# Shaping a minibinder against an IS200/IS605 transposase

The target is an IS200/IS605 family transposase from Calditrichota, or possibly one domain of it. Its site centres on an exposed strand edge, flanked by a loop running into a helix and by the helices and loops near the C-terminus.

Target sequence: MGHSYSRHYVHIVFATKYRRKLIHPGEMEAGLHAYMAGIINNRHGFAKKINGIADHIHILADLKRDTSVAALVQDVKSYSSRWVNRHYAVPGKFRWQEGYGVFSVNPMGVGRVVRYIERQKEHHRQIIFETEYVALLKKHRIQFDENDLWD

Starting minibinder, 64 residues: METKVTIAAETADRLLQAGIPFAAFVRDDGTADAVFEGMTQREVLELVREFASEETIRKYVRFQ

A model of the two together, with the target as the first chain:
């Protein structure tokens, strides 16, 4: 894709429904992330980085001009949950949370966001996704009700 | 300085498409809770008017 025309980076975060730890490291996780990248790259832009752990996903995407983030997230959630359920027996089915966090990323800050996303598996103290996601929302000063995040 | 505001999810999407710097949590009920750094409420309202109708603003926009 022609990256010289992109001006819009977004950092997108969402979790499995109820924060179930369903994304297993190894083949499942690698396959899921690759599938998500394919969905994004096909119609929405370029997936610069995707990472996460058992209960959530971080995406840094370089968007095509006029790309709807809502459409991107809807495609990623819909197709990836279907992919997981076709390939893995998940009790109660695999589902994503309602809603998603999104953060505009200045082109000058892309490197910092890439490094942040890469470090998702390096936490020594098992910092849970809830704490990290809440911290990101608070860092960007977004109002939310913590009890409603995981529906 | 920051301004926190609820806006329509569609308005948040248009702002993102235009490359406007902000953060949001987008909900399935059609709303988004957004944060704009370095802008007053008046400035945010003027910005939102570029991306939403007066009816949409009246229906969804709530400053915190």

All structures and binding outcomes here come from computation, and none has been measured. Each variant is compared with the baseline, the best design up to that point. Mutations always refer to the binder.

## The first helix and the strand pairing

Q: D13, in the first helix, hydrogen-bonds to target S68 and the backbone of V69 and A70. What consequence does D13T have for binding?

A: Predicted binding becomes much weaker. T13 still touches S68 but loses those hydrogen bonds. Aspartate probably caps the start of the target helix, where exposed backbone NH groups welcome a negative charge.

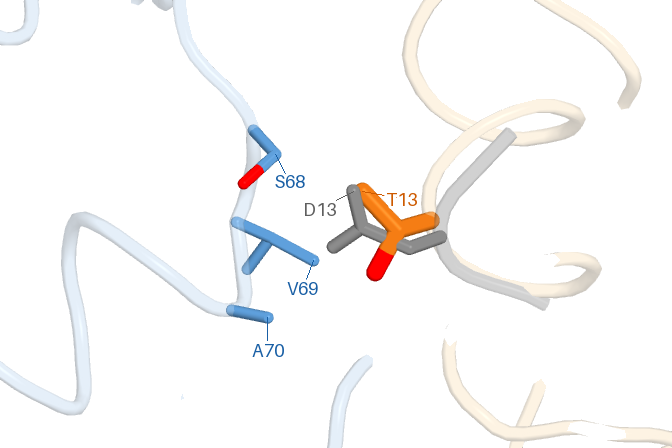
D13T beside target S68, V69 and A70, with the old side chain gray, the new one orange and target residues blue. Dashes in these pictures mark polar contacts in a single prediction; only those that persist from model to model count as bonds in the text.

Q: K4 rests on target R141, F22 bonds through its backbone to target S104, and D33 grazes target I142 and Q143. What's the likely effect of K4A+F22V+D33S?

A: Likely no real change, so the baseline stays. A4 nearly lets go of R141, V22 keeps the backbone bonds, and S33 bonds to the backbone of Q143. Gains and losses may cancel.

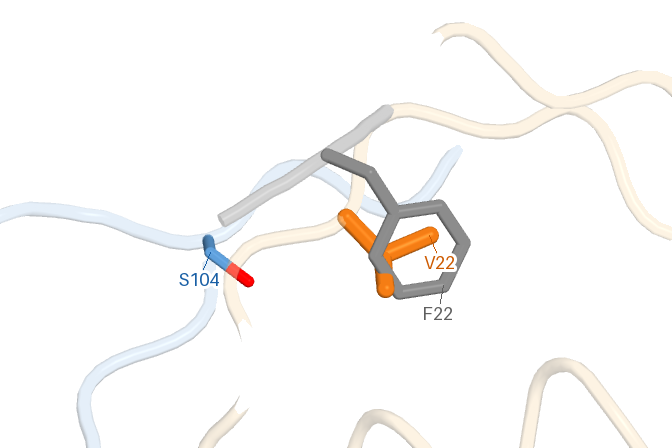
F22V beside target S104.

Q: L16 sits against target V69 and V102. Does L16Q raise binding?

A: It doesn't; it sharply lowers predicted binding. Q16 touches target H8, V10 and V69, bonding to H8 and the V69 backbone, but leaves V102. The new bonds probably cannot repay the cost of burying an amide among valines.

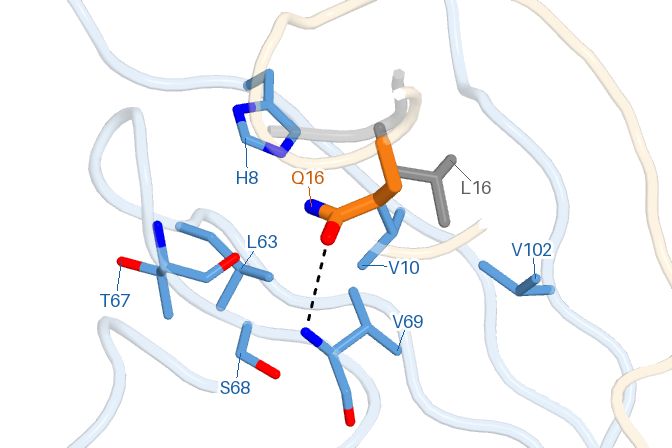
L16Q among target H8, V10, V69 and V102.

## Around the central strand

Q: D28, in the loop after the second strand, bonds to the backbone of target G99 and lies against target E98. Would the binder bind better or worse after D28G?

A: Better, by prediction, and D28G joins the baseline. G28 gives up the bond and only brushes E98. Relieving repulsion between neighbouring negative charges likely outweighs that loss.

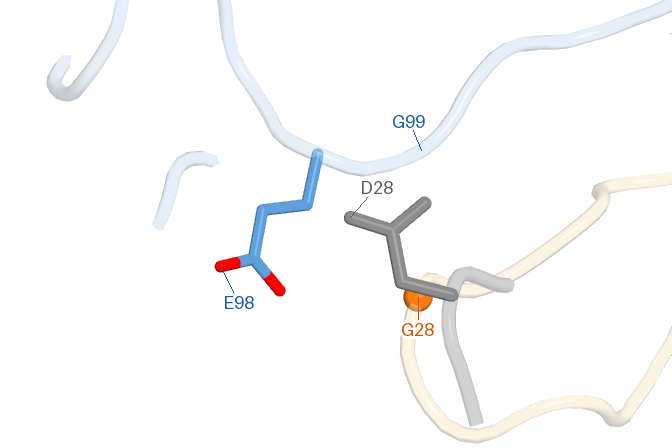
D28G beside target E98 and G99.

Q: F25 nestles against target G99, Y100, Y133 and L149, while L15 and R42 have no lasting target contact. Does L15M+F25Y+R42E leave binding intact?

A: Yes, and it improves modelled binding, so all three carry forward. Y25 keeps much of the packing and adds hydrogen bonds to target Q97 and the L149 backbone; M15 and E42 stay off the interface. The hydroxyl is a plausible contributor, but its effect is not isolated.

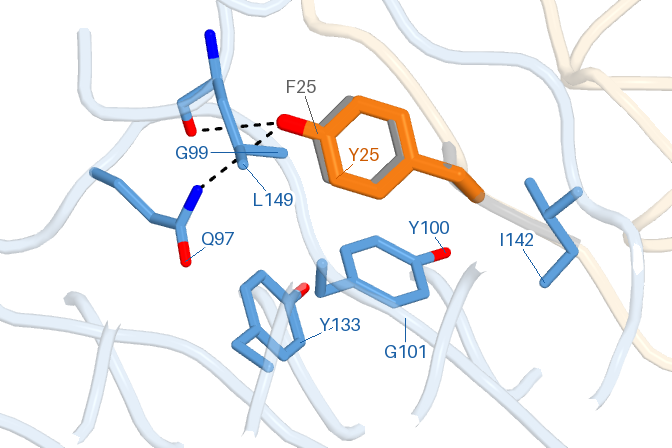
F25Y among target Q97, G99, Y100, Y133 and L149.

Q: D13 bonds to target S68, V69 and A70, L16 touches target H8, V69 and V102, and F22 pairs with target S104. Would you expect D13S+L16Y+F22V to help the binder engage?

A: No, it should greatly hinder engagement. No reliable bound arrangement emerges. A lost helix cap and crowding at position 16 are both possible causes.

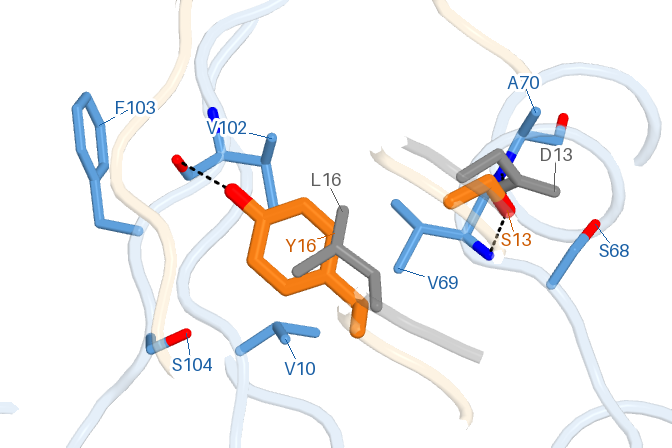
L16Y and D13S near target V10, S68, V69, A70 and V102.

Q: A24 pairs backbone to backbone with target V102. What does A24K do to binding?

A: Computed binding becomes far weaker, and the binder's placement is uncertain. A long, charged side chain probably cannot fit beside target V69 and V102.

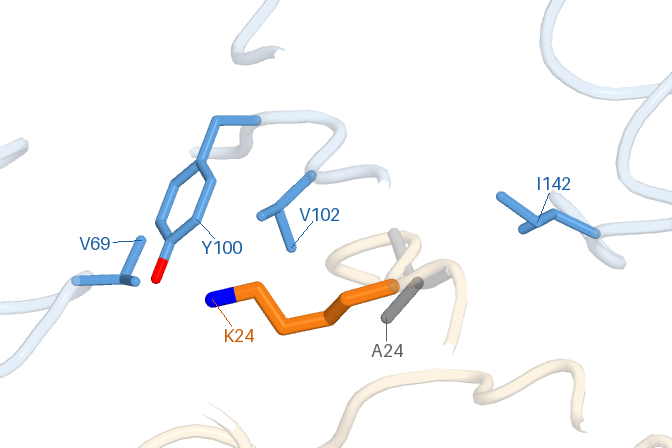
A24K overlaid on the earlier design's pose, near target V69, Y100 and V102.

Q: R27 only skims target G99 and Q143. What's the likely effect of R27E?

A: Likely a large loss in binding, with no dependable complex. Such faint contacts don't explain it, though glutamate may be repelled by target D145 and D148.

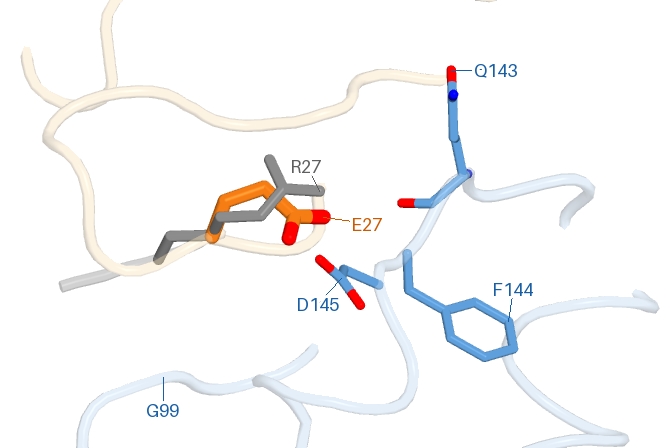
R27E overlaid on the earlier design's pose, near target G99, Q143 and D145.

Q: A23 tucks against target F103 and H140. Does A23K raise binding?

A: It doesn't; predicted binding falls steeply, and the binder finds no convincing position. A space suited to a methyl group is probably too tight for lysine.

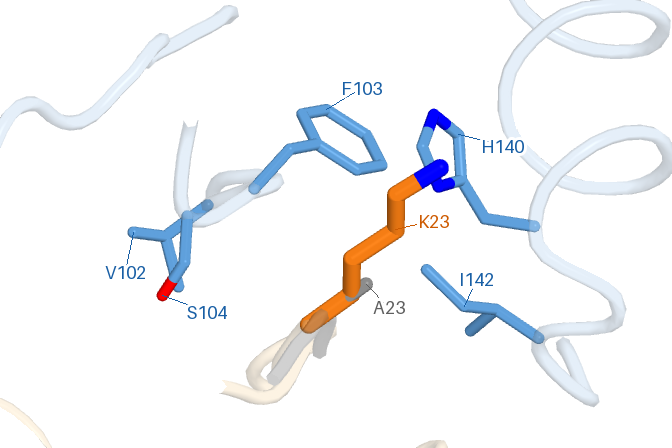
A23K overlaid on the earlier design's pose, near target F103, H140 and I142.

Q: A24 meets target V102 through its backbone. Would the binder bind better or worse after A24S?

A: Worse, the prediction suggests. S24 keeps the pairing and adds a side-chain bond to the V102 backbone. Stripping water from the hydroxyl may cost more than that bond returns.

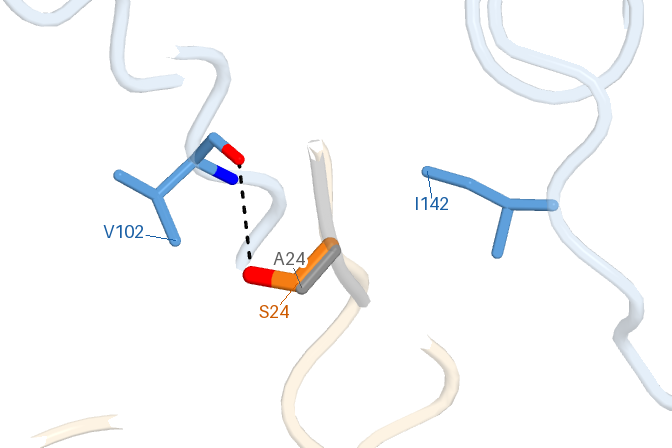
A24S beside target V102 and I142.

## Both flanks of the strand

Q: Q17 lies along target D66, T67 and S68, bonding to the D66 backbone, while Y25 bonds to target Q97 and L149. Does Q17V+Y25W leave binding intact?

A: No, it severely impairs modelled binding. V17 leaves that loop and makes only a backbone bond to target H8. W25 lies on target G99, Y100, G101 and Y133 without tyrosine's hydrogen bonds. Either loss could matter.

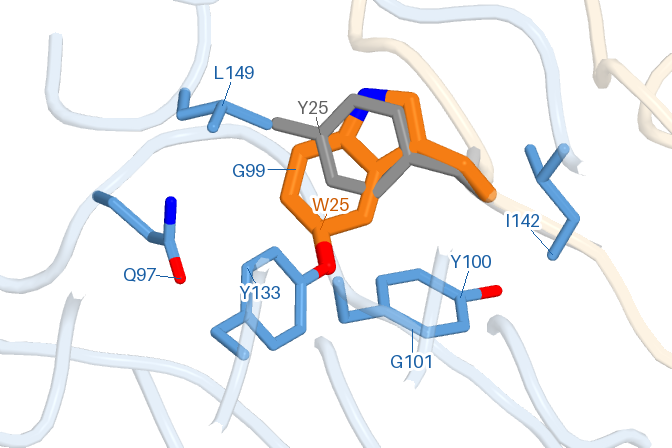
Y25W among target Q97, Y100, G101, Y133 and L149.

Q: T6 has no persistent target contact, and F22 holds target S104 through its backbone. Would you expect T6V+F22V to help the binder engage?

A: Yes, it is predicted to help, and both enter the baseline. V6 stays off the target, V22 keeps the backbone bonds, and binder R27 gains a salt bridge to target D148. Valines may steady the binder's sheet, though neither mutation can be credited alone.

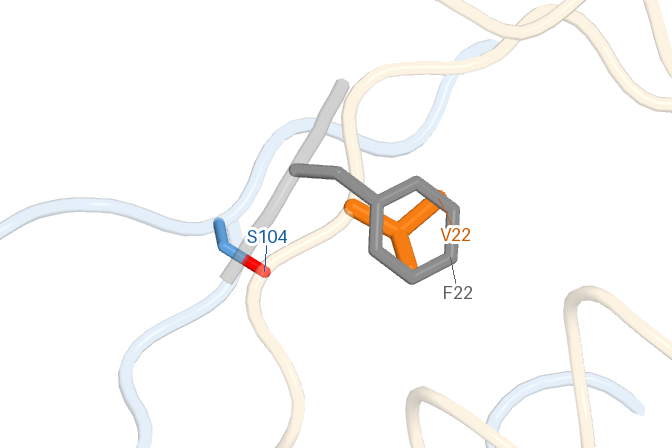
F22V next to target S104.

Q: E2 leans on target R141, I20 grazes target H8 and S104, and R27 pairs with target D148. What consequence does E2N+I20L+R27E have?

A: Expected binding becomes much weaker, with no trustworthy placement. R27E was damaging alone and is the natural suspect, although the other mutations may contribute.

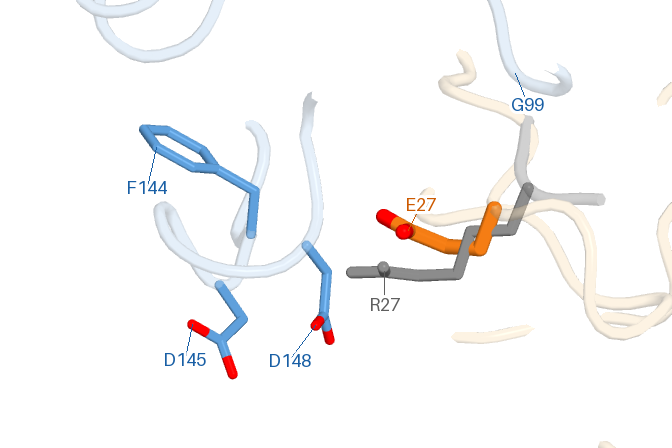
R27E overlaid on the earlier design's pose, near target F144, D145 and D148.

Q: Q17 contacts target D66, T67 and S68, and V35 rests on target R141 and I142. What's the likely effect of Q17I+V35H?

A: Likely no real change, and neither is kept. I17 loses the hydrogen bond but still touches D66 and S68, while H35 meets target H140 and R141. Packing at either position may compensate.

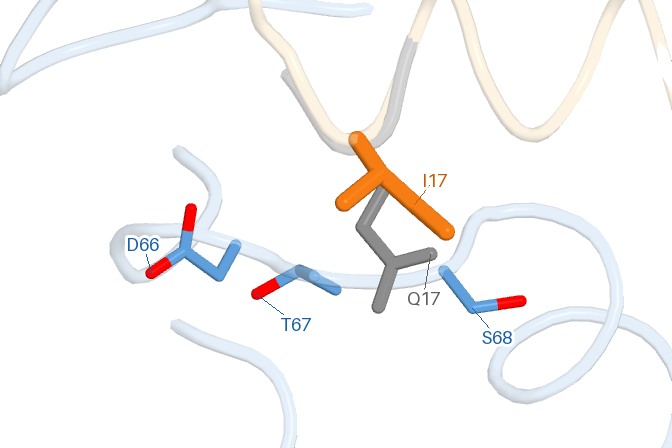
Q17I beside target D66, T67 and S68.

Q: V26 pairs with the backbone of target Y100 and presses against that residue. Does V26R raise binding?

A: It doesn't; computed binding drops heavily, leaving the bound geometry unresolved. A compact, strand-favoring valine probably supports this pairing in a way that a long, charged arginine cannot.

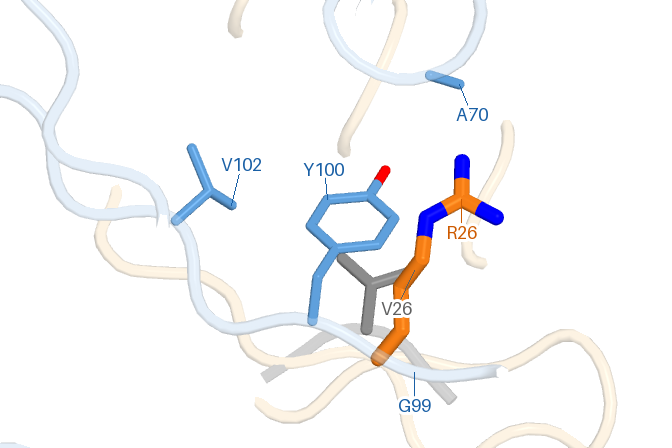
V26R overlaid on the earlier design's pose, near target A70, G99, Y100 and V102.

Q: D13 bonds to target S68, V69 and A70, A24 pairs with target V102, and Y25 bonds to target Q97 and L149. Would binding be better or worse after D13N+A24V+Y25R?

A: Far worse, by prediction, with no credible complex to inspect. Losing the capping charge, crowding the strand and removing the aromatic ring could each play a part.

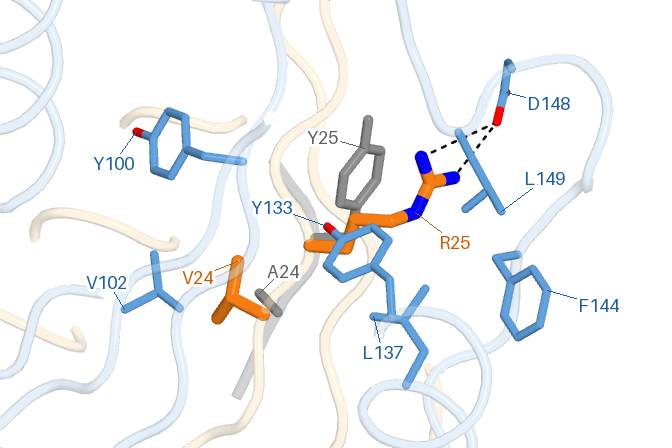
Y25R and A24V near target Y100, V102, Y133 and L149.

## The helix face

Q: Q17 lies along target D66, T67 and S68 and bonds to the D66 backbone. Does Q17T leave binding intact?

A: No, it strongly impairs predicted binding. T17 touches S68 and bonds to the backbone of target V69, while binder L16 loses target H8 and binder D13 no longer presses on S68. Since Q17I+V35H tolerates losing the D66 bond, lost packing on D66 or a shifted helix seems the likelier cause.

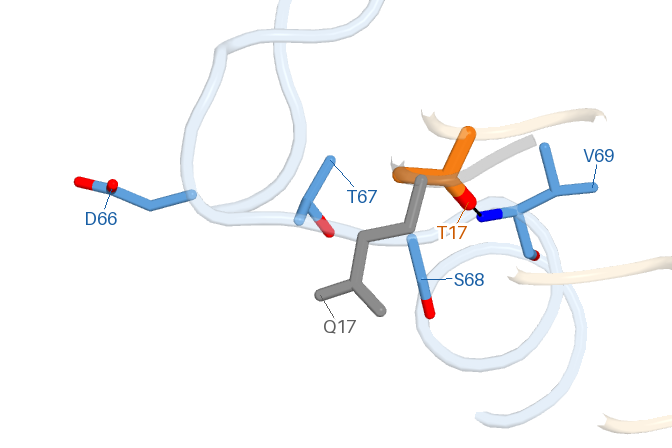
Q17T beside target D66, T67, S68 and V69.

Q: L16 fits against target H8, V69 and V102, and E37 brushes target R141. Would you expect L16F+E37K to help the binder engage?

A: No, it is expected to hinder engagement considerably. F16 keeps V69 and V102 but trades H8 for target V10, K37 hardly reaches target H140, and binder Y25 loses its bond to target Q97. The larger ring may displace the binder, though the charge reversal could also matter.

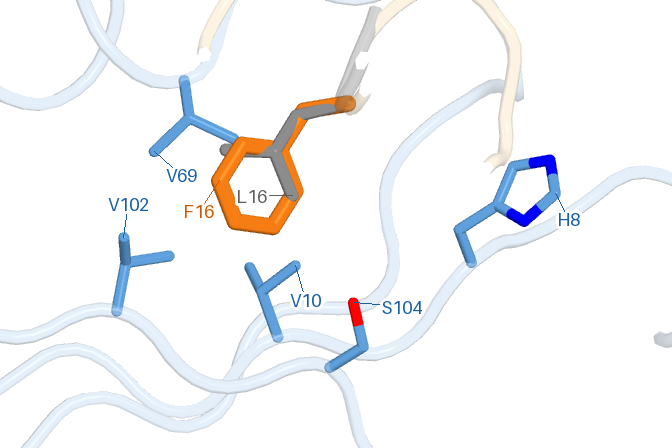
L16F among target H8, V10, V69 and V102.

## The whole interface

The best design carries T6V+L15M+F22V+F25Y+D28G+R42E. It is predicted to bind far better than the start, with a confidently modelled interface.

Final sequence: METKVVIAAETADRMLQAGIPVAAYVRGDGTADAVFEGMTQEEVLELVREFASEETIRKYVRFQ

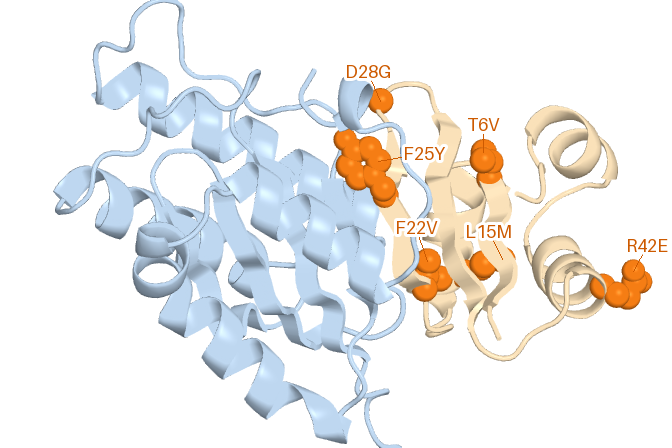
The final complex, with the target pale blue, the binder pale orange and side chains that differ from the start as orange spheres.

The predictions favor a binder strand whose positions 22, 24 and 26 pair with target S104, V102 and Y100. Position 22 accepts phenylalanine or valine, while its neighbours do best compact and nonpolar: alanine at 23 and 24, valine at 26. Tyrosine suits 25, combining ring packing with hydrogen bonds. Near the target's acidic residues, arginine is preferred at 27 and glycine at 28.

On the binder's helix, the predictions favor aspartate at 13 to cap the target helix, leucine at 16 against the target's valines, and a residue at 17 that reaches target D66, such as glutamine or perhaps isoleucine. They argue against long, charged side chains at 23, 24 and 26, acids at 27 and 28, and threonine at 13 or 17. They also disfavor polar replacements at 16 and 24, even ones that add hydrogen bonds.